A glycine in a helix of the target, with no side chain to get in the way, lets a binder come right up to the backbone. It lies at one end of the site considered here, which continues across a proline-rich stretch of loops and strands. The target is UPF0311 protein GWP63_02515 from Halieaceae, or possibly one domain of it, and the binder is a 94-residue minibinder.

Target sequence: MNLVQEFILTGYLKDPMPVGSGPIGTRMYFEVKEGGRIEGERINATILGGGEWALMGPDGFIRVDVRLQAETDDGAFLYVQYVGLLEMNEPVQNALGNRVGTTFEETYFYTNPRIETGDERYAWLNTTFFIGQGHVLPDLGVEYRVWRPA

Starting binder: SMLERVKARFKREARELQAKLEAEGIEGERARSNALWFVIPFVHGFTDETAGDDSPEAREARAHANRVLFRFARQSRKAPPDESFELLFRLIDQ

This is the structural model for those sequences.
């Protein structure tokens, strides 16, 4: 199986609001700021907003669950959804606290994006399985390389 | 009591972090962010450590820790960043 990189997704989050720490883990909500990007050869879009529901488990991993909306530069609306797994290791903890970034090499962050649209120009998104590889950007940013199996 | 012990540990670790940040010249928004990202795993860890204890005392301590997390997350956004640790200490003592 081969992987083809289709785009880079960059997003920025507001500070978390806790749901709280309980028997399932520690749940946090992050509002997704407008202005992040999806950028690739076949798709270029602006993130309009959304939300991230993150669950810190007892195993040092954060399980993300994200919904966001984007608009392509030529006016198509996109629904983006993913879950993912992020290891809370020292580089990630430092990045979140000090508002700095991480490298891909020191970050275990993987997601399964799904993208839906009613716009026929982007209909290939509806039938494409994506895999994201992420890292942290300064000021609660995230950046994913997004791949599809070929 | 478990409540008094968690308060004492919370304050001790927060003071250690505050001293470290001061020694490194970290202040303002970065200090606030560091405080928030200390509180989150602290409360998570305490809740996890005590998960098997269903006594009224353990429930009270976990409820207090969660209240600190809830209030600090909301209030620190509205407070001057340089007052984040003063706010945290007040919330822990409540």
């Amino acid at each position: 199986m081969n992987l083809v990189q289709e785009f880079i997704l960059t997003g920025y989050l507001k500070d978390p609001m806790p749901v709280g720490s309980g028997p399932i883990g520690t749940r946090m909500y992050f509002e997704v700021k407008e202005g992040g990007r999806i950028e690739g050869e076949r798709i270029n879009a602006t993130i309009l907003g959304g939300g991230e529901w993150a669950l810190m488990g007892p195993d040092g991993f954060i399980r993300v669950d994200v919904r966001l909306q984007a608009e392509t530069d030529d006016g198509a609306f996109l629904y983006v959804q993913y879950v993912g797994l992020l290891e809370m290791n020292e580089p990630v903890q430092n990045a979140l606290g000090n508002r700095v970034g991480t490298t891909f090499e020191e970050t275990y962050f993987y997601t399964n994006p799904r993208i839906e649209t009613g716009d026929e120009r982007y209909a290939w998104l509806n039938t494409t399985f994506f895999i994201g590889q992420g890292h942290v950007l300064p000021d609660l940013g995230v950046e994913y390389r997004v791949w599809r199996p070929a | 009591s478990m409540l008094e012990r968690v308060k004492a540990r919370f304050k001790r670790e927060a003071r250690e972090l505050q001293a470290k940040l001061e020694a490194e010249g970290i202040e303002g928004e970065r200090a606030r962010s560091n405080a928030l990202w200390f509180v989150i795993p602290f409360v998570h860890g305490f809740t996890d450590e005590t998960a098997g204890d269903d006594s009224p005392e353990a429930r009270e301590a976990r409820a207090h820790a969660n209240r600190v997390l809830f209030r600090f997350a909301r209030q620190s956004r509205k407070a001057p960043p340089d007052e984040s640790f003063e706010l945290l200490f007040r919330l822990i003592d409540q």

All structures and binding changes described here are computational predictions, and none is an experimental observation.

The glycine is the target's G97, and the binder's second helix meets it with S33, N34 and W37. Farther along that helix, H44 hydrogen-bonds to the target's T26, while the third helix lies over the target's P18 and its neighbors. Each candidate is made from, and compared with, the current lead, which at first is the starting binder. Substitutions always refer to the binder.

Q: What happens with T47L/F70H?

A: The candidate ranks worse. In the second helix, T47 hydrogen-bonds to the target's S21 and rests against S21 and G22. Leucine has no hydroxyl and keeps only the contact with S21. In the third helix, F70 covers the target's P18, V19 and G20, whereas histidine just grazes P18. Either loss could matter, and the starting binder remains the lead.

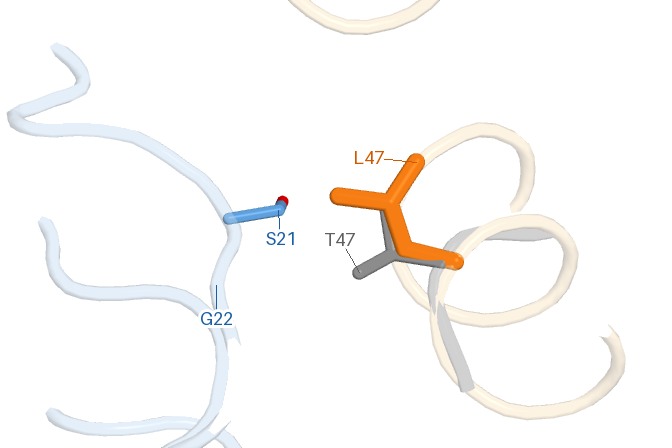
T47L beside the target's S21 and G22, with the old side chain in gray, the new one in orange and target residues in blue. Dashes in these pictures mark polar contacts in a single prediction; the description keeps to bonds found in a majority of the models.

Q: How does T47W/D48V compare?

A: This pair is predicted to boost binding. Tryptophan gives up the hydrogen bond to the target's S21, but lies against both S21 and G22 and bonds to the G22 backbone. Next door, D48 hardly reaches the target's P58, while valine settles against it. A nonpolar side chain plausibly suits a proline ring better than a carboxylate does, though the two effects cannot be separated. Both substitutions go into the new lead.

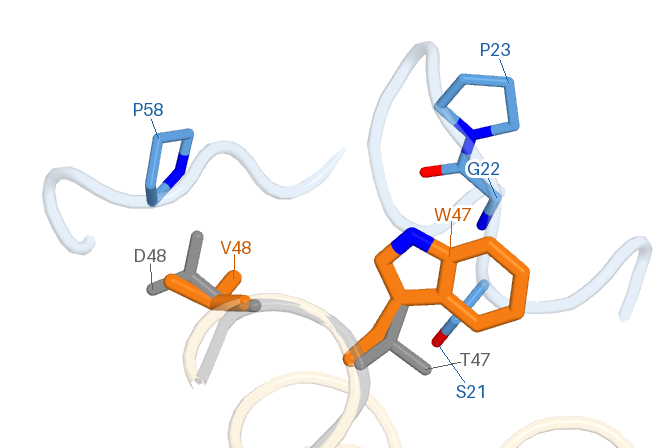
T47W/D48V with the target's S21, G22, P23 and P58.

Q: What does R30Q/N66S do?

A: Predicted affinity falls. Glutamine keeps R30's contact with the target's N98 and adds a hydrogen bond to its backbone. In the third helix, however, N66 touches the target's S21 and bonds to its backbone, and the shorter serine makes no lasting contact. The binder's W47 also loses its bond to G22. A looser hold around S21 is the likely cost, and the lead is unchanged.

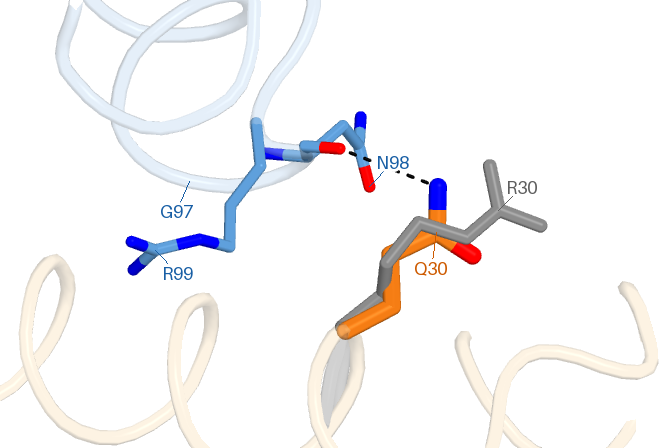
R30Q near the target's G97, N98 and R99.

Q: And N34Q/W37N, in the second helix?

A: It is predicted to destabilize the complex severely. N34 hydrogen-bonds to the target's G97 and N98, while the longer glutamine merely leans on N98. W37 nestles among the target's P16, F30, M88, L96 and G97, a largely nonpolar patch that a small, polar asparagine only skims. The binder's S33 loses its bonds to the L96 and G97 backbone too. New polar contacts from the binder's K20 and R30 evidently cannot compensate, and the pair is dropped.

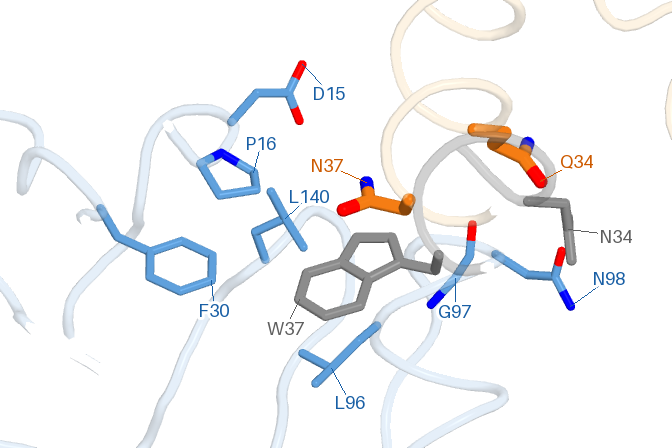
N34Q/W37N amid the target's D15, P16, F30, L96, G97, N98 and L140.

Q: Where does R32M/L36V/A73N land?

A: It ranks far worse than the lead. Uncharged methionine gives up R32's salt bridge with the target's D15. Valine, shorter than L36, scarcely reaches the target's P16. In the third helix, asparagine still touches the target's P18, but puts a polar amide where alanine offered a methyl group. All three could contribute, and none is kept.

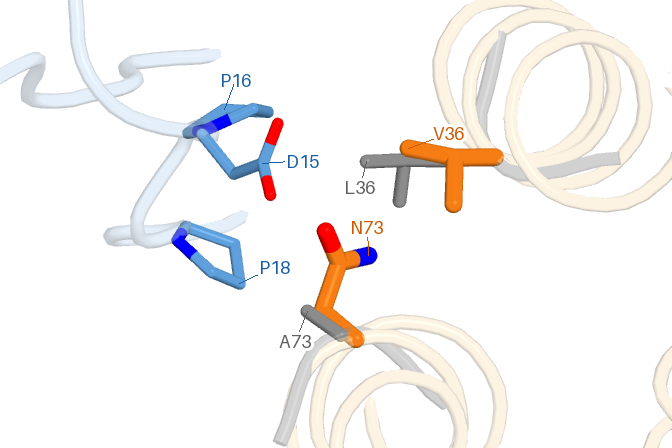
L36V and A73N with the target's D15, P16 and P18.

Q: What comes of L36H/W47I/L69T?

A: The set is predicted to diminish binding sharply. In the lead, L36 rests on the target's P16, W47 on S21 and G22, and L69 on P18. The candidate cannot be placed reliably on the target, so its new contacts are unknown. Making both leucines more polar while shrinking the tryptophan may remove too much nonpolar surface at once. The lead stays.

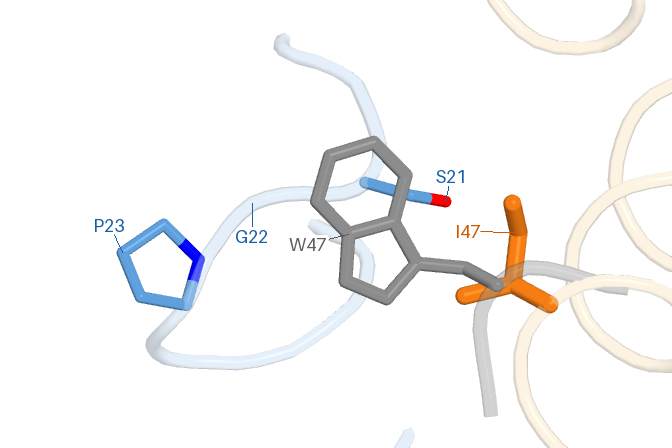
W47I by the target's S21, G22 and P23.

Q: What is the effect of R32K/V48L?

A: Predicted affinity is about the same. Lysine only brushes the target's D15, so the salt bridge goes, but so does R32's close approach to the like-charged R99 of the target. Leucine meets the target's P58 as valine does, and the binder's W47, R74 and R77 pick up contacts. The salt bridge therefore looks dispensable in this setting. Neither substitution is adopted.

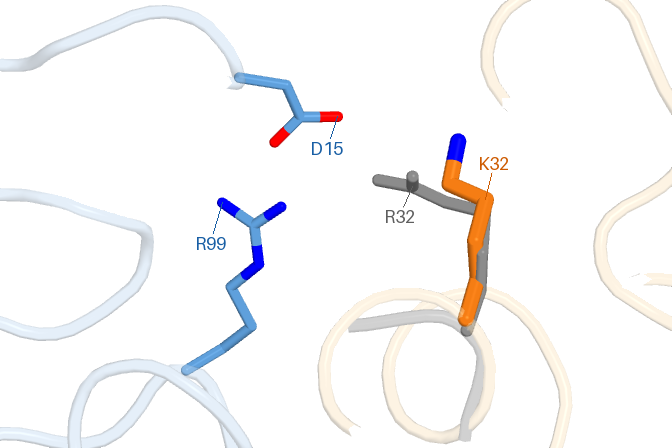
R32K with the target's D15 and R99.

Q: How about E29R/R30M/R77K?

A: This candidate ranks worse. Position 29 has no steady contact as either residue. Methionine keeps R30's contact with the target's N98 and extends to R99, while lysine, like R77, stays at the fringe of the target's D15, P16 and M17. These contacts do not explain the decline, and the lead holds.

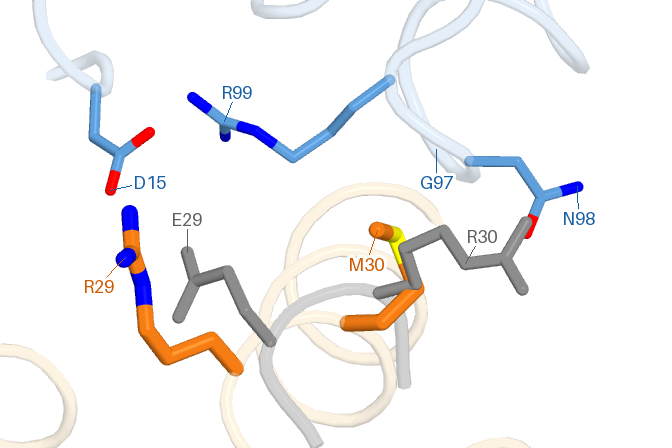
E29R/R30M near the target's D15, G97, N98 and R99.

Q: What follows from E29K/L69F/F70W?

A: The combination is predicted to diminish binding. Position 29 again stays clear of the target. F69 adds the target's G20 to leucine's contact with P18. W70 keeps P18 and bonds to the V19 backbone, but no longer lies flat against V19 and G20. Elsewhere, the binder's R32 loses its salt bridge and S33 its bond to the target's R99. Two enlarged neighbors may shift how the binder sits, and the set is discarded.

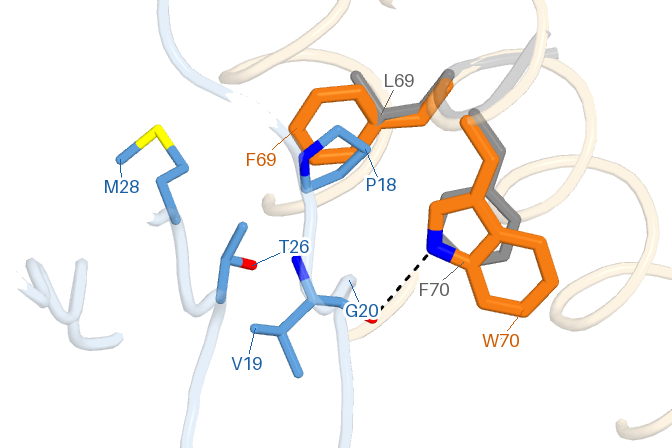
L69F/F70W with the target's P18, V19, G20, T26 and M28.

Q: How does V48I/A73E fare?

A: Predicted affinity drops. Isoleucine takes over valine's contact with the target's P58, and glutamate takes over alanine's with P18. The binder's H44, W47 and R77 even gain contacts. One possible reason for the decline is that a carboxylate is poorly suited to a proline ring, especially with the target's acidic D15 nearby. The lead is retained.

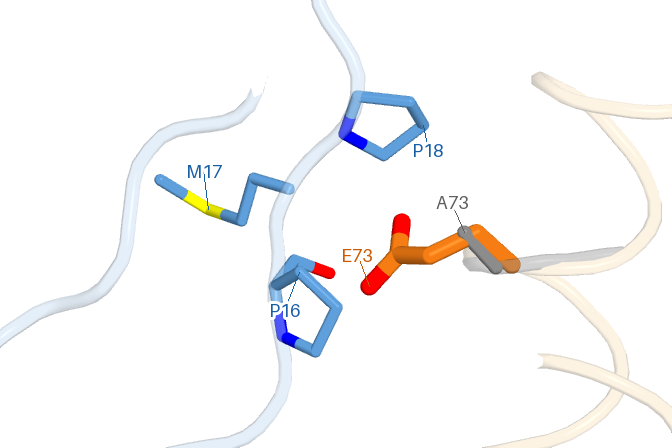
A73E against the target's P16, M17 and P18.

Q: What about L36I/R77K?

A: It ranks level with the lead. Isoleucine meets the target's P16 just as leucine does, and lysine, like arginine, makes only glancing contact with D15, P16 and M17. This suggests that E29R/R30M, more than R77K, lay behind the earlier decline. Neither substitution is carried forward.

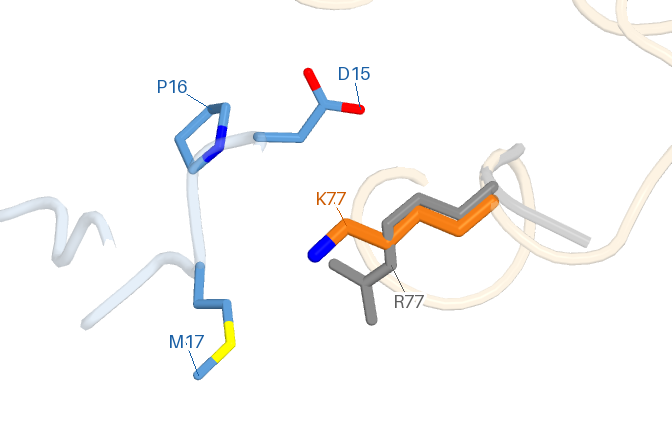
R77K beside the target's D15, P16 and M17.

Q: What does G45N/F70R bring?

A: It is predicted to stabilize the complex. Position 45, in the second helix, has no steady target contact before or after. Arginine gives up F70's coverage of the target's P18, V19 and G20 and only grazes P18. The binder's W47 gains the target's P23, but it also does so in candidates that rank worse. The contacts leave this gain unexplained, and the pair joins the lead.

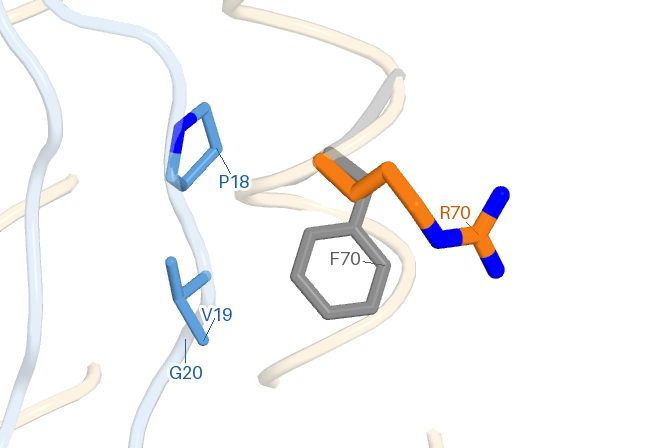
F70R with the target's P18, V19 and G20.

Q: What happens with F10L/A61N/A73F?

A: Predicted affinity falls steeply. Position 10, in the first helix, and position 61, in the third, have no steady target contact in either form. Phenylalanine widens alanine's contact with the target's P18 to include D15, P16 and M17. Meanwhile the binder's W47 leaves the target's G22 and P23 for I24, G25 and P58, which may signal a less favorable seating. The candidate is set aside.

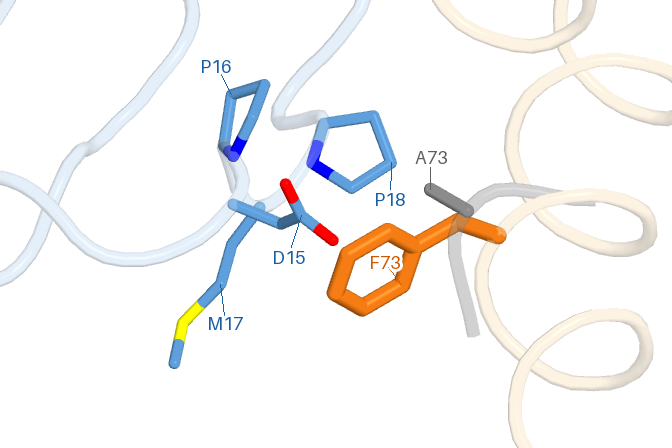
A73F over the target's D15, P16, M17 and P18.

Q: And F10L/P41G/A73F?

A: This set is predicted to boost binding. L10 stays off the target, and glycine at 41 drops proline's faint contact with the target's Q93. F73 again spans D15 through P18, but now W47 keeps its place. The binder's L36 gains the target's D15, I40 gains P16, and W37 bonds to the L96 backbone.

Because the previous candidate shares F10L/A73F, the difference lies in leaving out A61N, adding P41G, or both. Removing a proline from the second helix might let it settle closer. All three substitutions enter the lead.

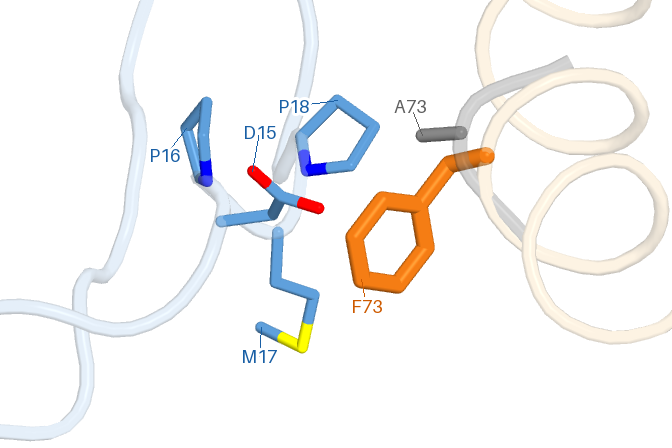
A73F alongside the target's D15, P16, M17 and P18.

Q: How does I40L/F73L turn out?

A: It ranks far worse. I40 touches the target's P16 and M28, while leucine reaches only M28. L73 keeps P16 and P18 but loses the ring's reach to D15 and M17, and the binder's W37 slips off M28. Shape seems to matter here, since both replacements are still nonpolar. The lead is unchanged.

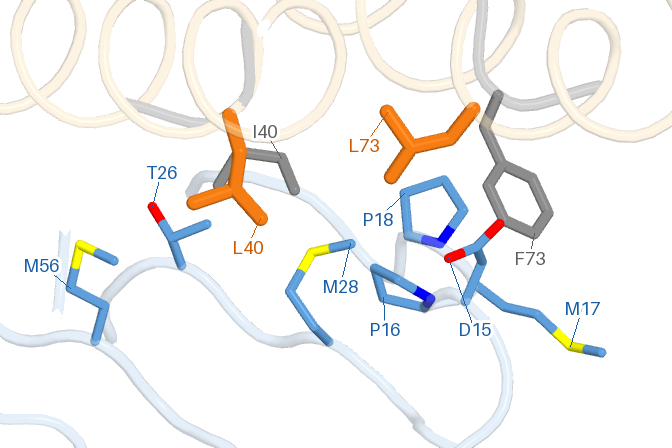
I40L/F73L with the target's D15, P16, M17, P18, T26, M28 and M56.

The best design overall carries F10L/P41G/G45N/T47W/D48V/F70R/A73F. It ranks far better than the starting binder, and its interface is predicted with confidence.

Final binder: SMLERVKARLKREARELQAKLEAEGIEGERARSNALWFVIGFVHNFWVETAGDDSPEAREARAHANRVLRRFFRQSRKAPPDESFELLFRLIDQ

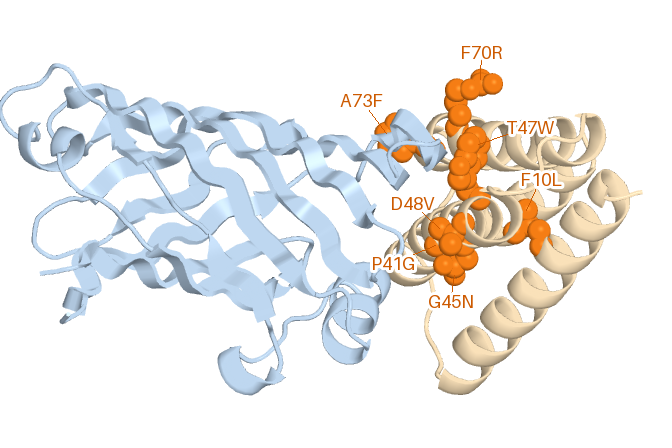
The whole final complex, with the target in pale blue, the binder in pale orange and side chains that differ from the start as orange spheres.

So what does this target want? The predictions favor a binder with small polar side chains, S33 and N34, bonding to the target's backbone around G97, and a large aromatic, W37, filling the nonpolar patch beside it. Over the target's stretch from D15 to P18, they favor nonpolar residues of the right shape: leucine or isoleucine at 36, I40, L69 and F73. At the other end, they favor W47 on the target's S21 through P23, an aliphatic residue at 48 against P58, and N66 bonding to S21. H44 keeps its hydrogen bonds to the target's T26 and G57, but is never varied.

Lysine appears tolerable at binder positions 32 and 77, and position 70 need not be aromatic. The predictions argue against shrinking W37 or W47, lengthening N34, shortening N66, and putting polar side chains at 36, 69 or 73, against the target's prolines. Every substitution here comes with others, so these preferences are inferences from combinations.